Student: What surface does this minibinder cover on its target, the bacterial pesticin immunity protein?

Target: MGGGMISKLFCLALIFLSSSGLAEKNTYTAKDILQNLELNTFGNSLSHGIYGKQTTFKQTEFTNIKSNTKKHIALINKDNSWMISLKILGIKRDEYTVCFEDFSLIRPPTYVAIHPLLIKKVKSGNFIVVKEIKKSIPGCTVYYH

Starting binder: MSEKKRKEMEAKVEALKAKIAALIDKPTSESVHLIIALIGWILIDFEVPEEKYEQLREALDEFLEAYFAKKAKEEAQ

The two are predicted to dock like this:
């Protein structure tokens, strides 16, 4: 075999390739998606607030994680007055079709929004909404009141 | 979670499923809001296993389908 320098380069390349391949394998959980979803890329109750352009749900008062499975996550805010949830309906390449849910929990409850989104990961490591789907789809019945 | 708390959680889940079933013949938007809030309140009070949460979500999805089926019939009349 050649000199030790060539062997070291091959080992580094193999390690780098393995890490890159694993990092690019690409089934994110509902928690990964929702906590890193940028608030200002779609219509939601929080986008009416004053948040920075890169603010995600992780950086808000939605810190109480409930119902955390591979396909579903619910976040409840600090004072238990509001729930945000996301259910993965389908994955096609790097795009996630999800049902996004935005619910008042006050007594009596005053707001419900359910709508499908198409979501994609961006280079920053965050997720953004590519498209709001306007019609009901299997597993996500559009509802606003 | 203690066994006592688990049994309490299971009773609350079953009671909500029964309430959803009782309301499904006359679904209203007020009932949709209440059902969703009750799910959320159960999540606040208990550690809810995935299976039980999925049961509640399936019941909600069925309720929403009934709600929009009723609205579609009323609009056709």
């Amino acid at each position: 075999m050649g000199g030790g320098m060539i062997s070291k380069l091959f080992c580094l390349a193999l390690i780098f390739l393995s890490s890159s391949g694993l990092a690019e394998k690409n089934t994110y959980t509902a928690k990964d998606i929702l906590q890193n979803l940028e608030l200002n890329t779609f219509g939601n109750s929080l986008s009416h607030g004053i948040y920075g352009k890169q603010t995600t749900f992780k950086q808000t008062e939605f810190t109480n994680i409930k119902s955390n499975t591979k396909k579903h996550i619910a976040l409840i805010n600090k004072d238990n007055s509001w729930m945000i949830s996301l259910k993965i309906l389908g994955i096609k390449r790097d795009e996630y079709t999800v049902c996004f849910e935005d619910f008042s929990l006050i007594r009596p409850p005053t707001y419900v929004a359910i709508h499908p989104l198409l979501i994609k990961k961006v280079k920053s490591g965050n997720f953004i909404v590519v498209k709001e789907i306007k019609k009901s789809i299997p597993g996500c019945t559009v509802y606003y009141h | 979670m203690s066994e006592k708390k688990r049994k309490e959680m299971e009773a609350k889940v079953e009671a909500l499923k029964a309430k959803i079933a009782a309301l499904i013949d006359k679904p209203t938007s007020e009932s949709v809001h209440l059902i969703i809030a009750l799910i959320g309140w159960i999540l606040i009070d208990f550690e809810v296993p995935e299976e039980k949460y999925e049961q509640l979500r399936e019941a909600l999805d069925e309720f929403l389908e009934a709600y929009f089926a009723k609205k579609a019939k009323e609009e056709a009349q």

Tutor: It covers a face of strands and their adjoining loops, using its second and third helices. Every structure and outcome we discuss comes from prediction, and none has been measured.

Student: The first round is Y53→F, in the binder's third helix. What happens?

Tutor: Y53 rests against the target's H72 and hydrogen-bonds to it. The variant ranks about the same, so the start remains the best design so far. Phenylalanine touches the target's S67, H72 and A74, and binder R57 also meets H72. The hydroxyl seems dispensable.

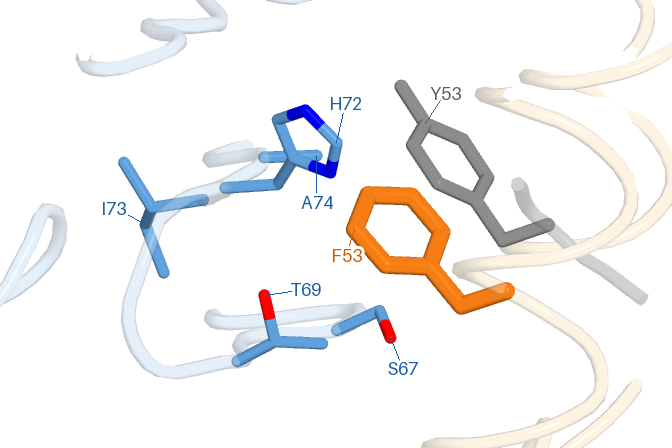
Y53→F near target S67, H72 and A74, with the old side chain gray, the new one orange and target residues blue. Throughout, dashed lines are the polar contacts of just the one model drawn; the text counts only contacts that most of the models share.

Student: And Y53→L, replacing the ring beside target H72?

Tutor: That ranks far lower, with no reliable placement of the binder. Leucine is hydrophobic but lacks a flat face, so greasiness alone is probably insufficient.

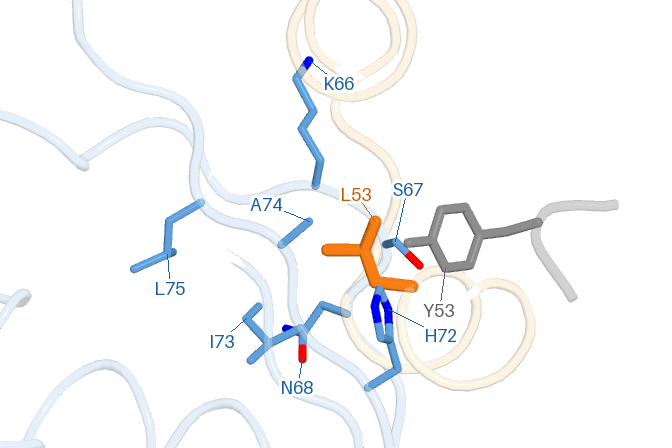
Y53→L laid onto the earlier pose, near target S67, H72 and A74.

Student: What about W41→H, in the second helix?

Tutor: W41 hydrogen-bonds to the backbone of target L105 and lies against R107 in the same loop. Histidine ranks far lower, and its pose is uncertain. Its smaller ring may not span both contacts.

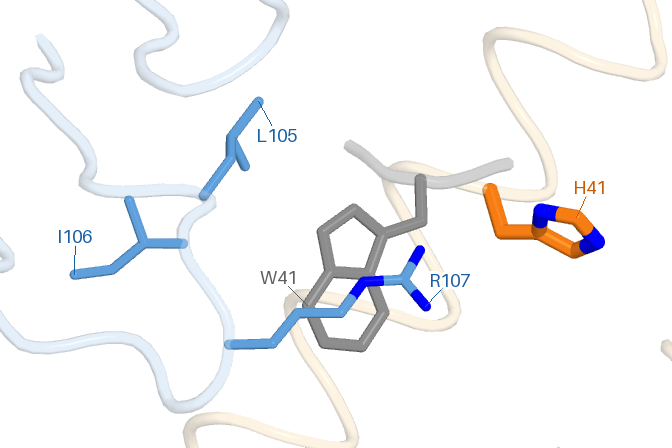
W41→H laid onto the earlier pose, near target L105, I106 and R107.

Student: How does Y53→E fare?

Tutor: Exchanging tyrosine for an acid beside target H72 ranks far lower. No dependable pose emerges. Glutamate can accept hydrogen bonds, but that apparently cannot replace the ring's packing.

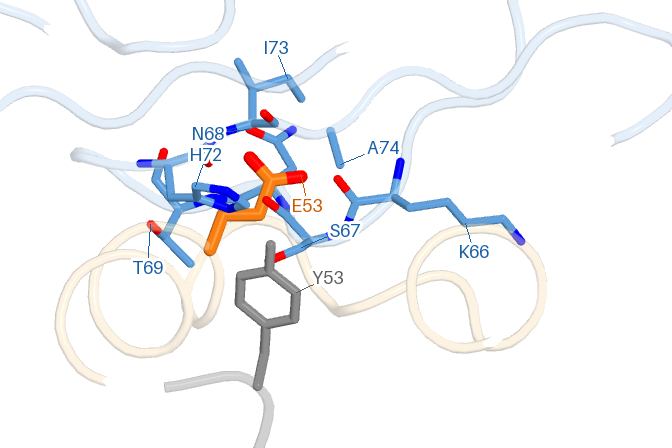
Y53→E laid onto the earlier pose, near target S67, T69 and H72.

Student: What does L64→A do?

Tutor: L64, in the third helix, sits against the target's T141 and Y143. With alanine the design ranks far lower and has no settled position. Shortening the side chain probably leaves a hydrophobic gap.

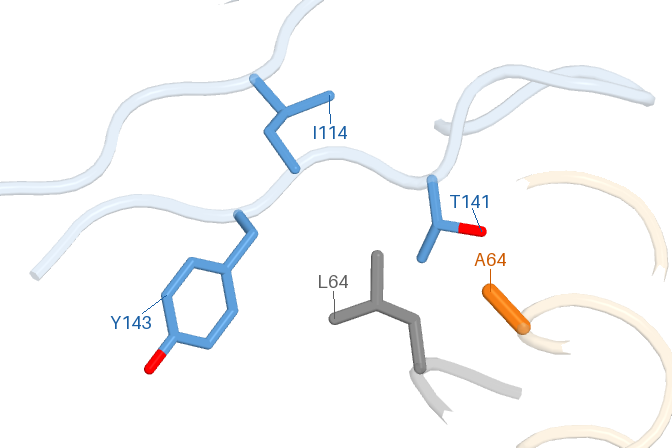
L64→A laid onto the earlier pose, near target I114, T141 and Y143.

Student: And Y53→H, offering target H72 a different ring?

Tutor: It ranks far lower, without a trustworthy pose. Histidine is smaller and more polar than phenylalanine, which suggests that not just any aromatic ring will serve.

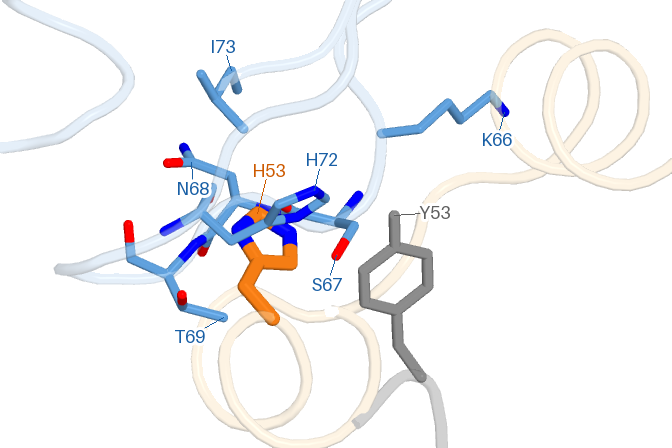
Y53→H laid onto the earlier pose, near target S67, T69 and H72.

Student: Y53→A leaves a methyl group where tyrosine meets target H72. What follows?

Tutor: The design ranks lower, and its placement is again unclear. This fits a preference for a six-membered aromatic ring, though the contacts don't explain why alanine costs less than leucine, glutamate or histidine.

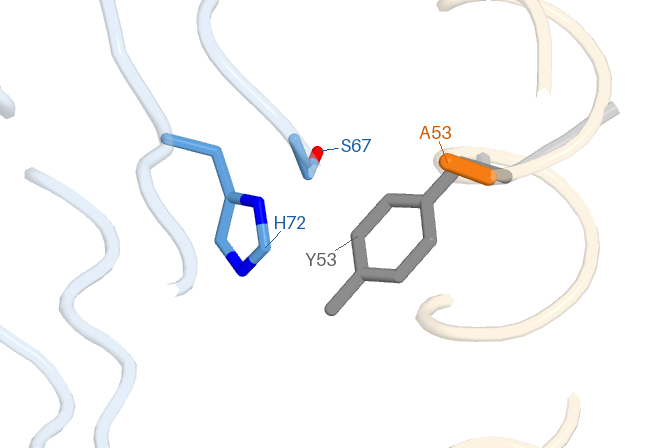
Y53→A near target S67 and H72.

Student: What about W41→L, at the contact with target L105 and R107?

Tutor: Leucine ranks far lower, leaving the binder's position unresolved. Its side chain cannot donate a hydrogen bond. Taken with histidine, this suggests the loop favors tryptophan's combination of a broad ring and a donor.

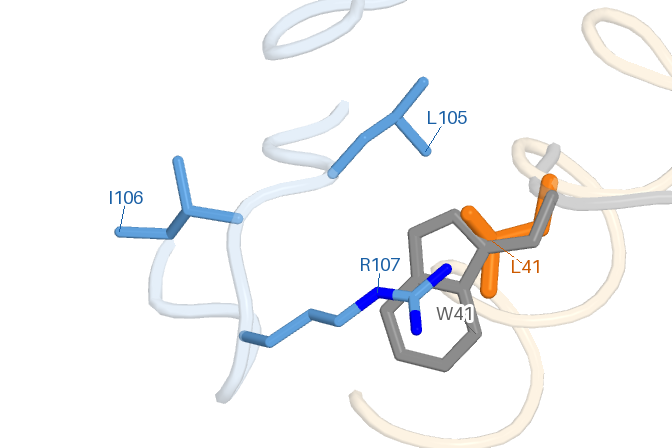
W41→L laid onto the earlier pose, near target L105, I106 and R107.

Student: How about F68→N, in the third helix?

Tutor: F68 leans on the target's T141 and Y143. This variant ranks higher and becomes the best design so far. N68 hydrogen-bonds to the backbone of target V142, while binder H33 gains contact with target Y111. An available backbone group probably suits an amide better than a nonpolar ring.

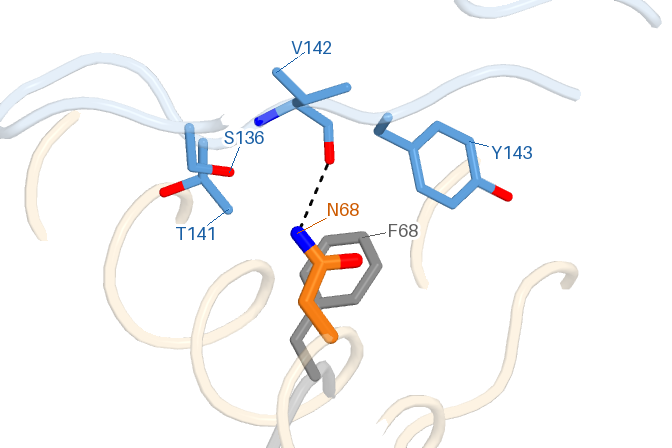
F68→N near target T141, V142 and Y143.

Student: With N68 carried forward, what does K4→E do?

Tutor: K4, in the first helix, has no consistent contact with the target. The ranking is essentially unchanged, so lysine stays. Glutamate makes no lasting contact either, which probably explains the tolerance, although binder H33 loses contact with target Y111, and binder A37 with target P109.

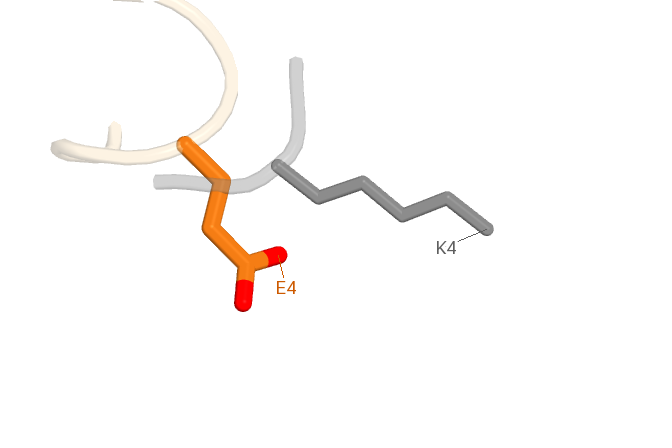
K4→E, with no target residue close enough to be drawn.

Student: And S29→D, in the second helix?

Tutor: S29 touches the target's H145. Aspartate ranks about level and is not kept. It retains that contact and hydrogen-bonds to target Y143, but binder H33 parts from H145, and binder A37 from target P109. The gain and losses may cancel.

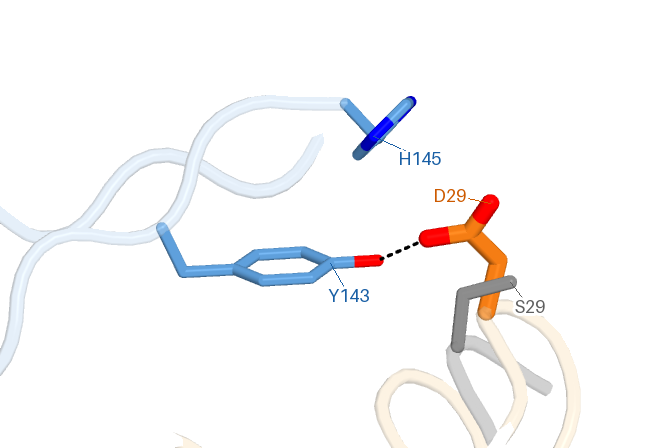
S29→D near target Y143 and H145.

Student: What happens with I44→E?

Tutor: I44, in the second helix, nestles against the target's I76 and N80. The change ranks lower. Glutamate reaches I76 but not N80, and binder R57 now sits near target K87, another positive charge. A charged group likely fits poorly against nonpolar I76.

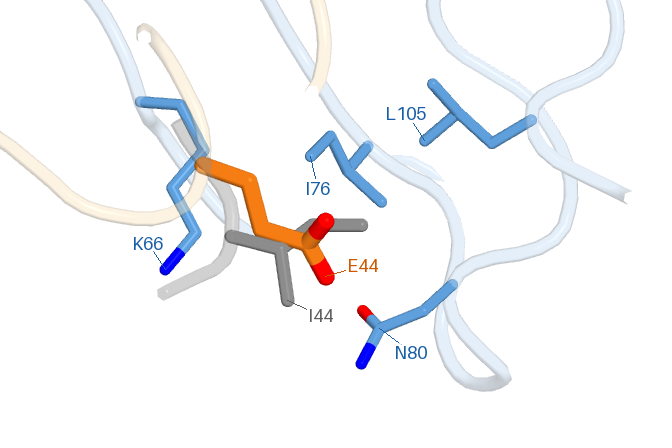
I44→E near target K66, I76, N80 and L105.

Student: And V32→K, on the same helix?

Tutor: V32 lies against the target's Y143. Lysine ranks far lower, with no convincing arrangement of the complex. A long, charged chain may be hard to accommodate where compact valine sits.

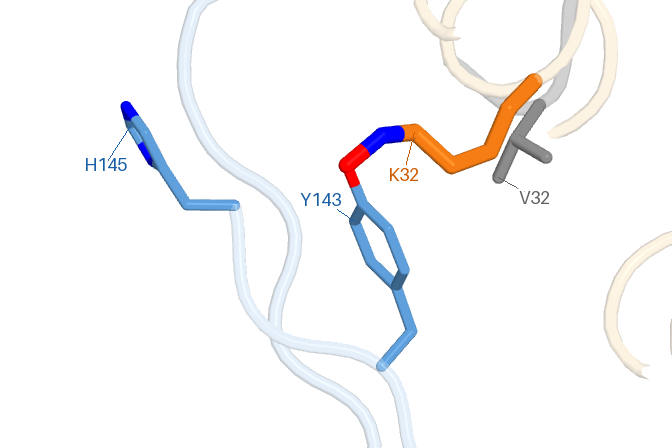
V32→K near target Y143 and H145.

Student: How does E65→I turn out?

Tutor: E65, in the third helix, only grazes the target's T141. Isoleucine ranks higher, giving a new best design so far. It settles against T141, although binder Y53 loses its hydrogen bond to target H72. Threonine's methyl group plausibly favors a nonpolar neighbor.

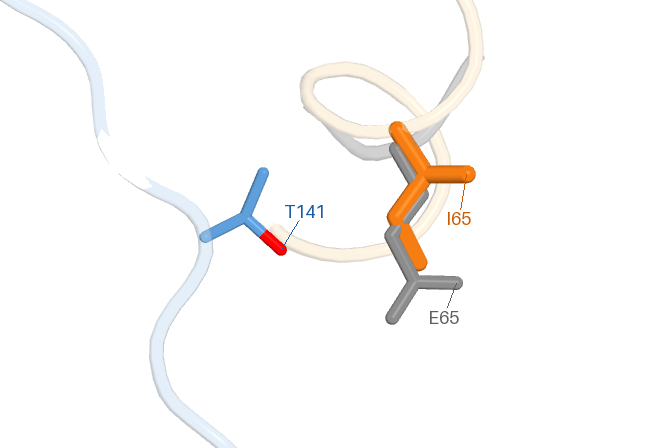
E65→I near target T141.

Student: Building on N68 and I65, what about N68→Q?

Tutor: N68 hydrogen-bonds to the backbone of target V142. The two versions rank about equally, so asparagine stays. Glutamine makes the same bond, suggesting that the amide matters more than its exact reach.

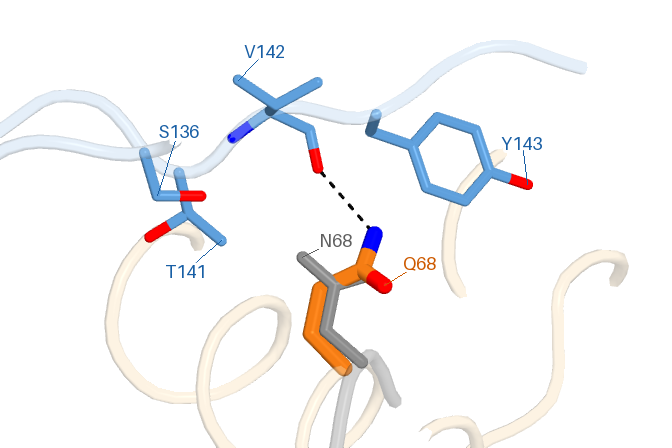
N68→Q near target S136, T141, V142 and Y143.

Student: What if V32→W puts a ring at valine's contact with target Y143?

Tutor: That round ranks far lower, and the binder cannot be placed with confidence. Since both tryptophan and lysine are larger than valine, limited room is a likely explanation.

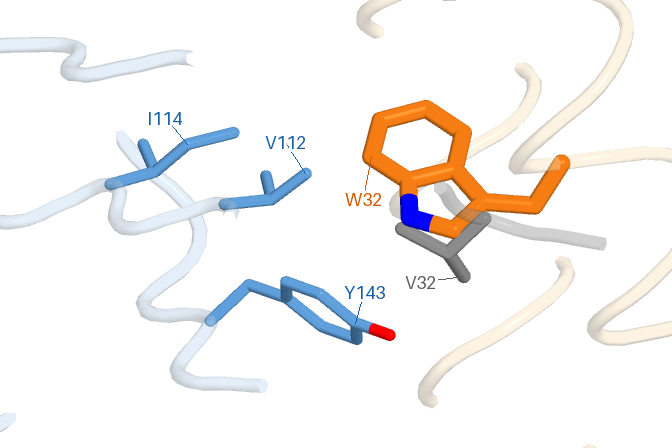
V32→W near target V112, I114 and Y143.

Student: And I44→Q, where isoleucine meets target I76 and N80?

Tutor: Glutamine ranks lower. Of those two contacts it keeps only I76. Binder Y53 regains its hydrogen bond to target H72, but binder H33, L43 and Y53 lose touch with target Y111, K66 and S67, respectively. Because neutral glutamine and charged glutamate both suffer, polarity or shape probably matters beyond charge alone.

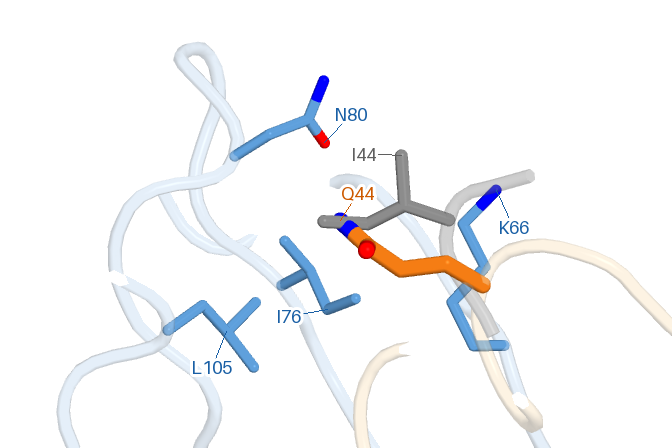
I44→Q near target K66, I76, N80 and L105.

Student: What does I36→A do?

Tutor: I36, in the second helix, presses against the target's F103 and V112. Alanine ranks far higher and is carried forward. It still touches F103, while binder V32 now reaches V112 and binder L60 reaches F103. Binder H33 gives up a hydrogen bond to the backbone of target P109. The smaller side chain may let both helices sit closer to the target.

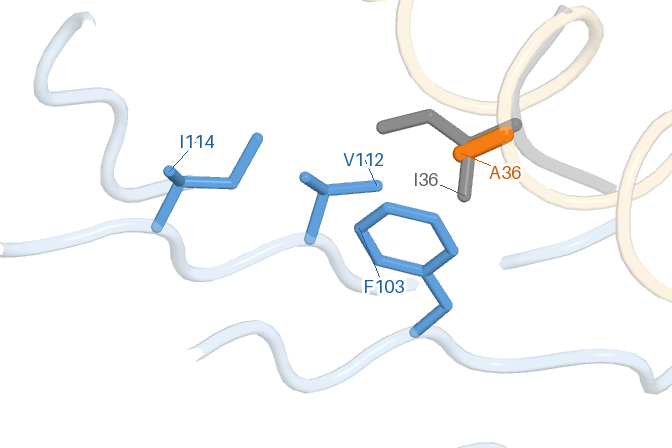
I36→A near target F103, V112 and I114.

Student: Which design is best overall?

Tutor: The one combining F68→N, E65→I and I36→A. It ranks far higher than the start, and its interface is predicted with confidence.

Its sequence is: MSEKKRKEMEAKVEALKAKIAALIDKPTSESVHLIAALIGWILIDFEVPEEKYEQLREALDEFLIAYNAKKAKEEAQ

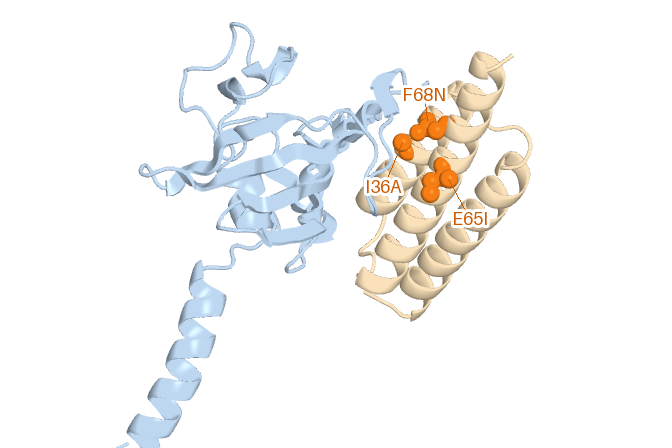
The whole final complex, with the target pale blue, the binder pale orange and side chains that differ from the start as orange spheres.

Student: So what does this target want from a binder?

Tutor: On the binder's second helix, the predictions favor compact nonpolar side chains, valine at 32 and alanine at 36, facing the target's F103, V112 and Y143. They also favor tryptophan at 41 against the target's L105 loop, and isoleucine at 44 against its I76.

On the third helix, they favor tyrosine or phenylalanine at 53, leucine at 64 and isoleucine at 65 around target T141, and an amide at 68 for the backbone of target V142. In the final model, binder H33 hydrogen-bonds to target Y143 and H145, binder D61 does so to target T141, and binder R57 forms a salt bridge with target E101, though no round tests those positions.

The predictions argue against bulk at binder positions 32 and 36, smaller replacements at 41 and 64, polar side chains at 44, and losing the six-membered ring at 53.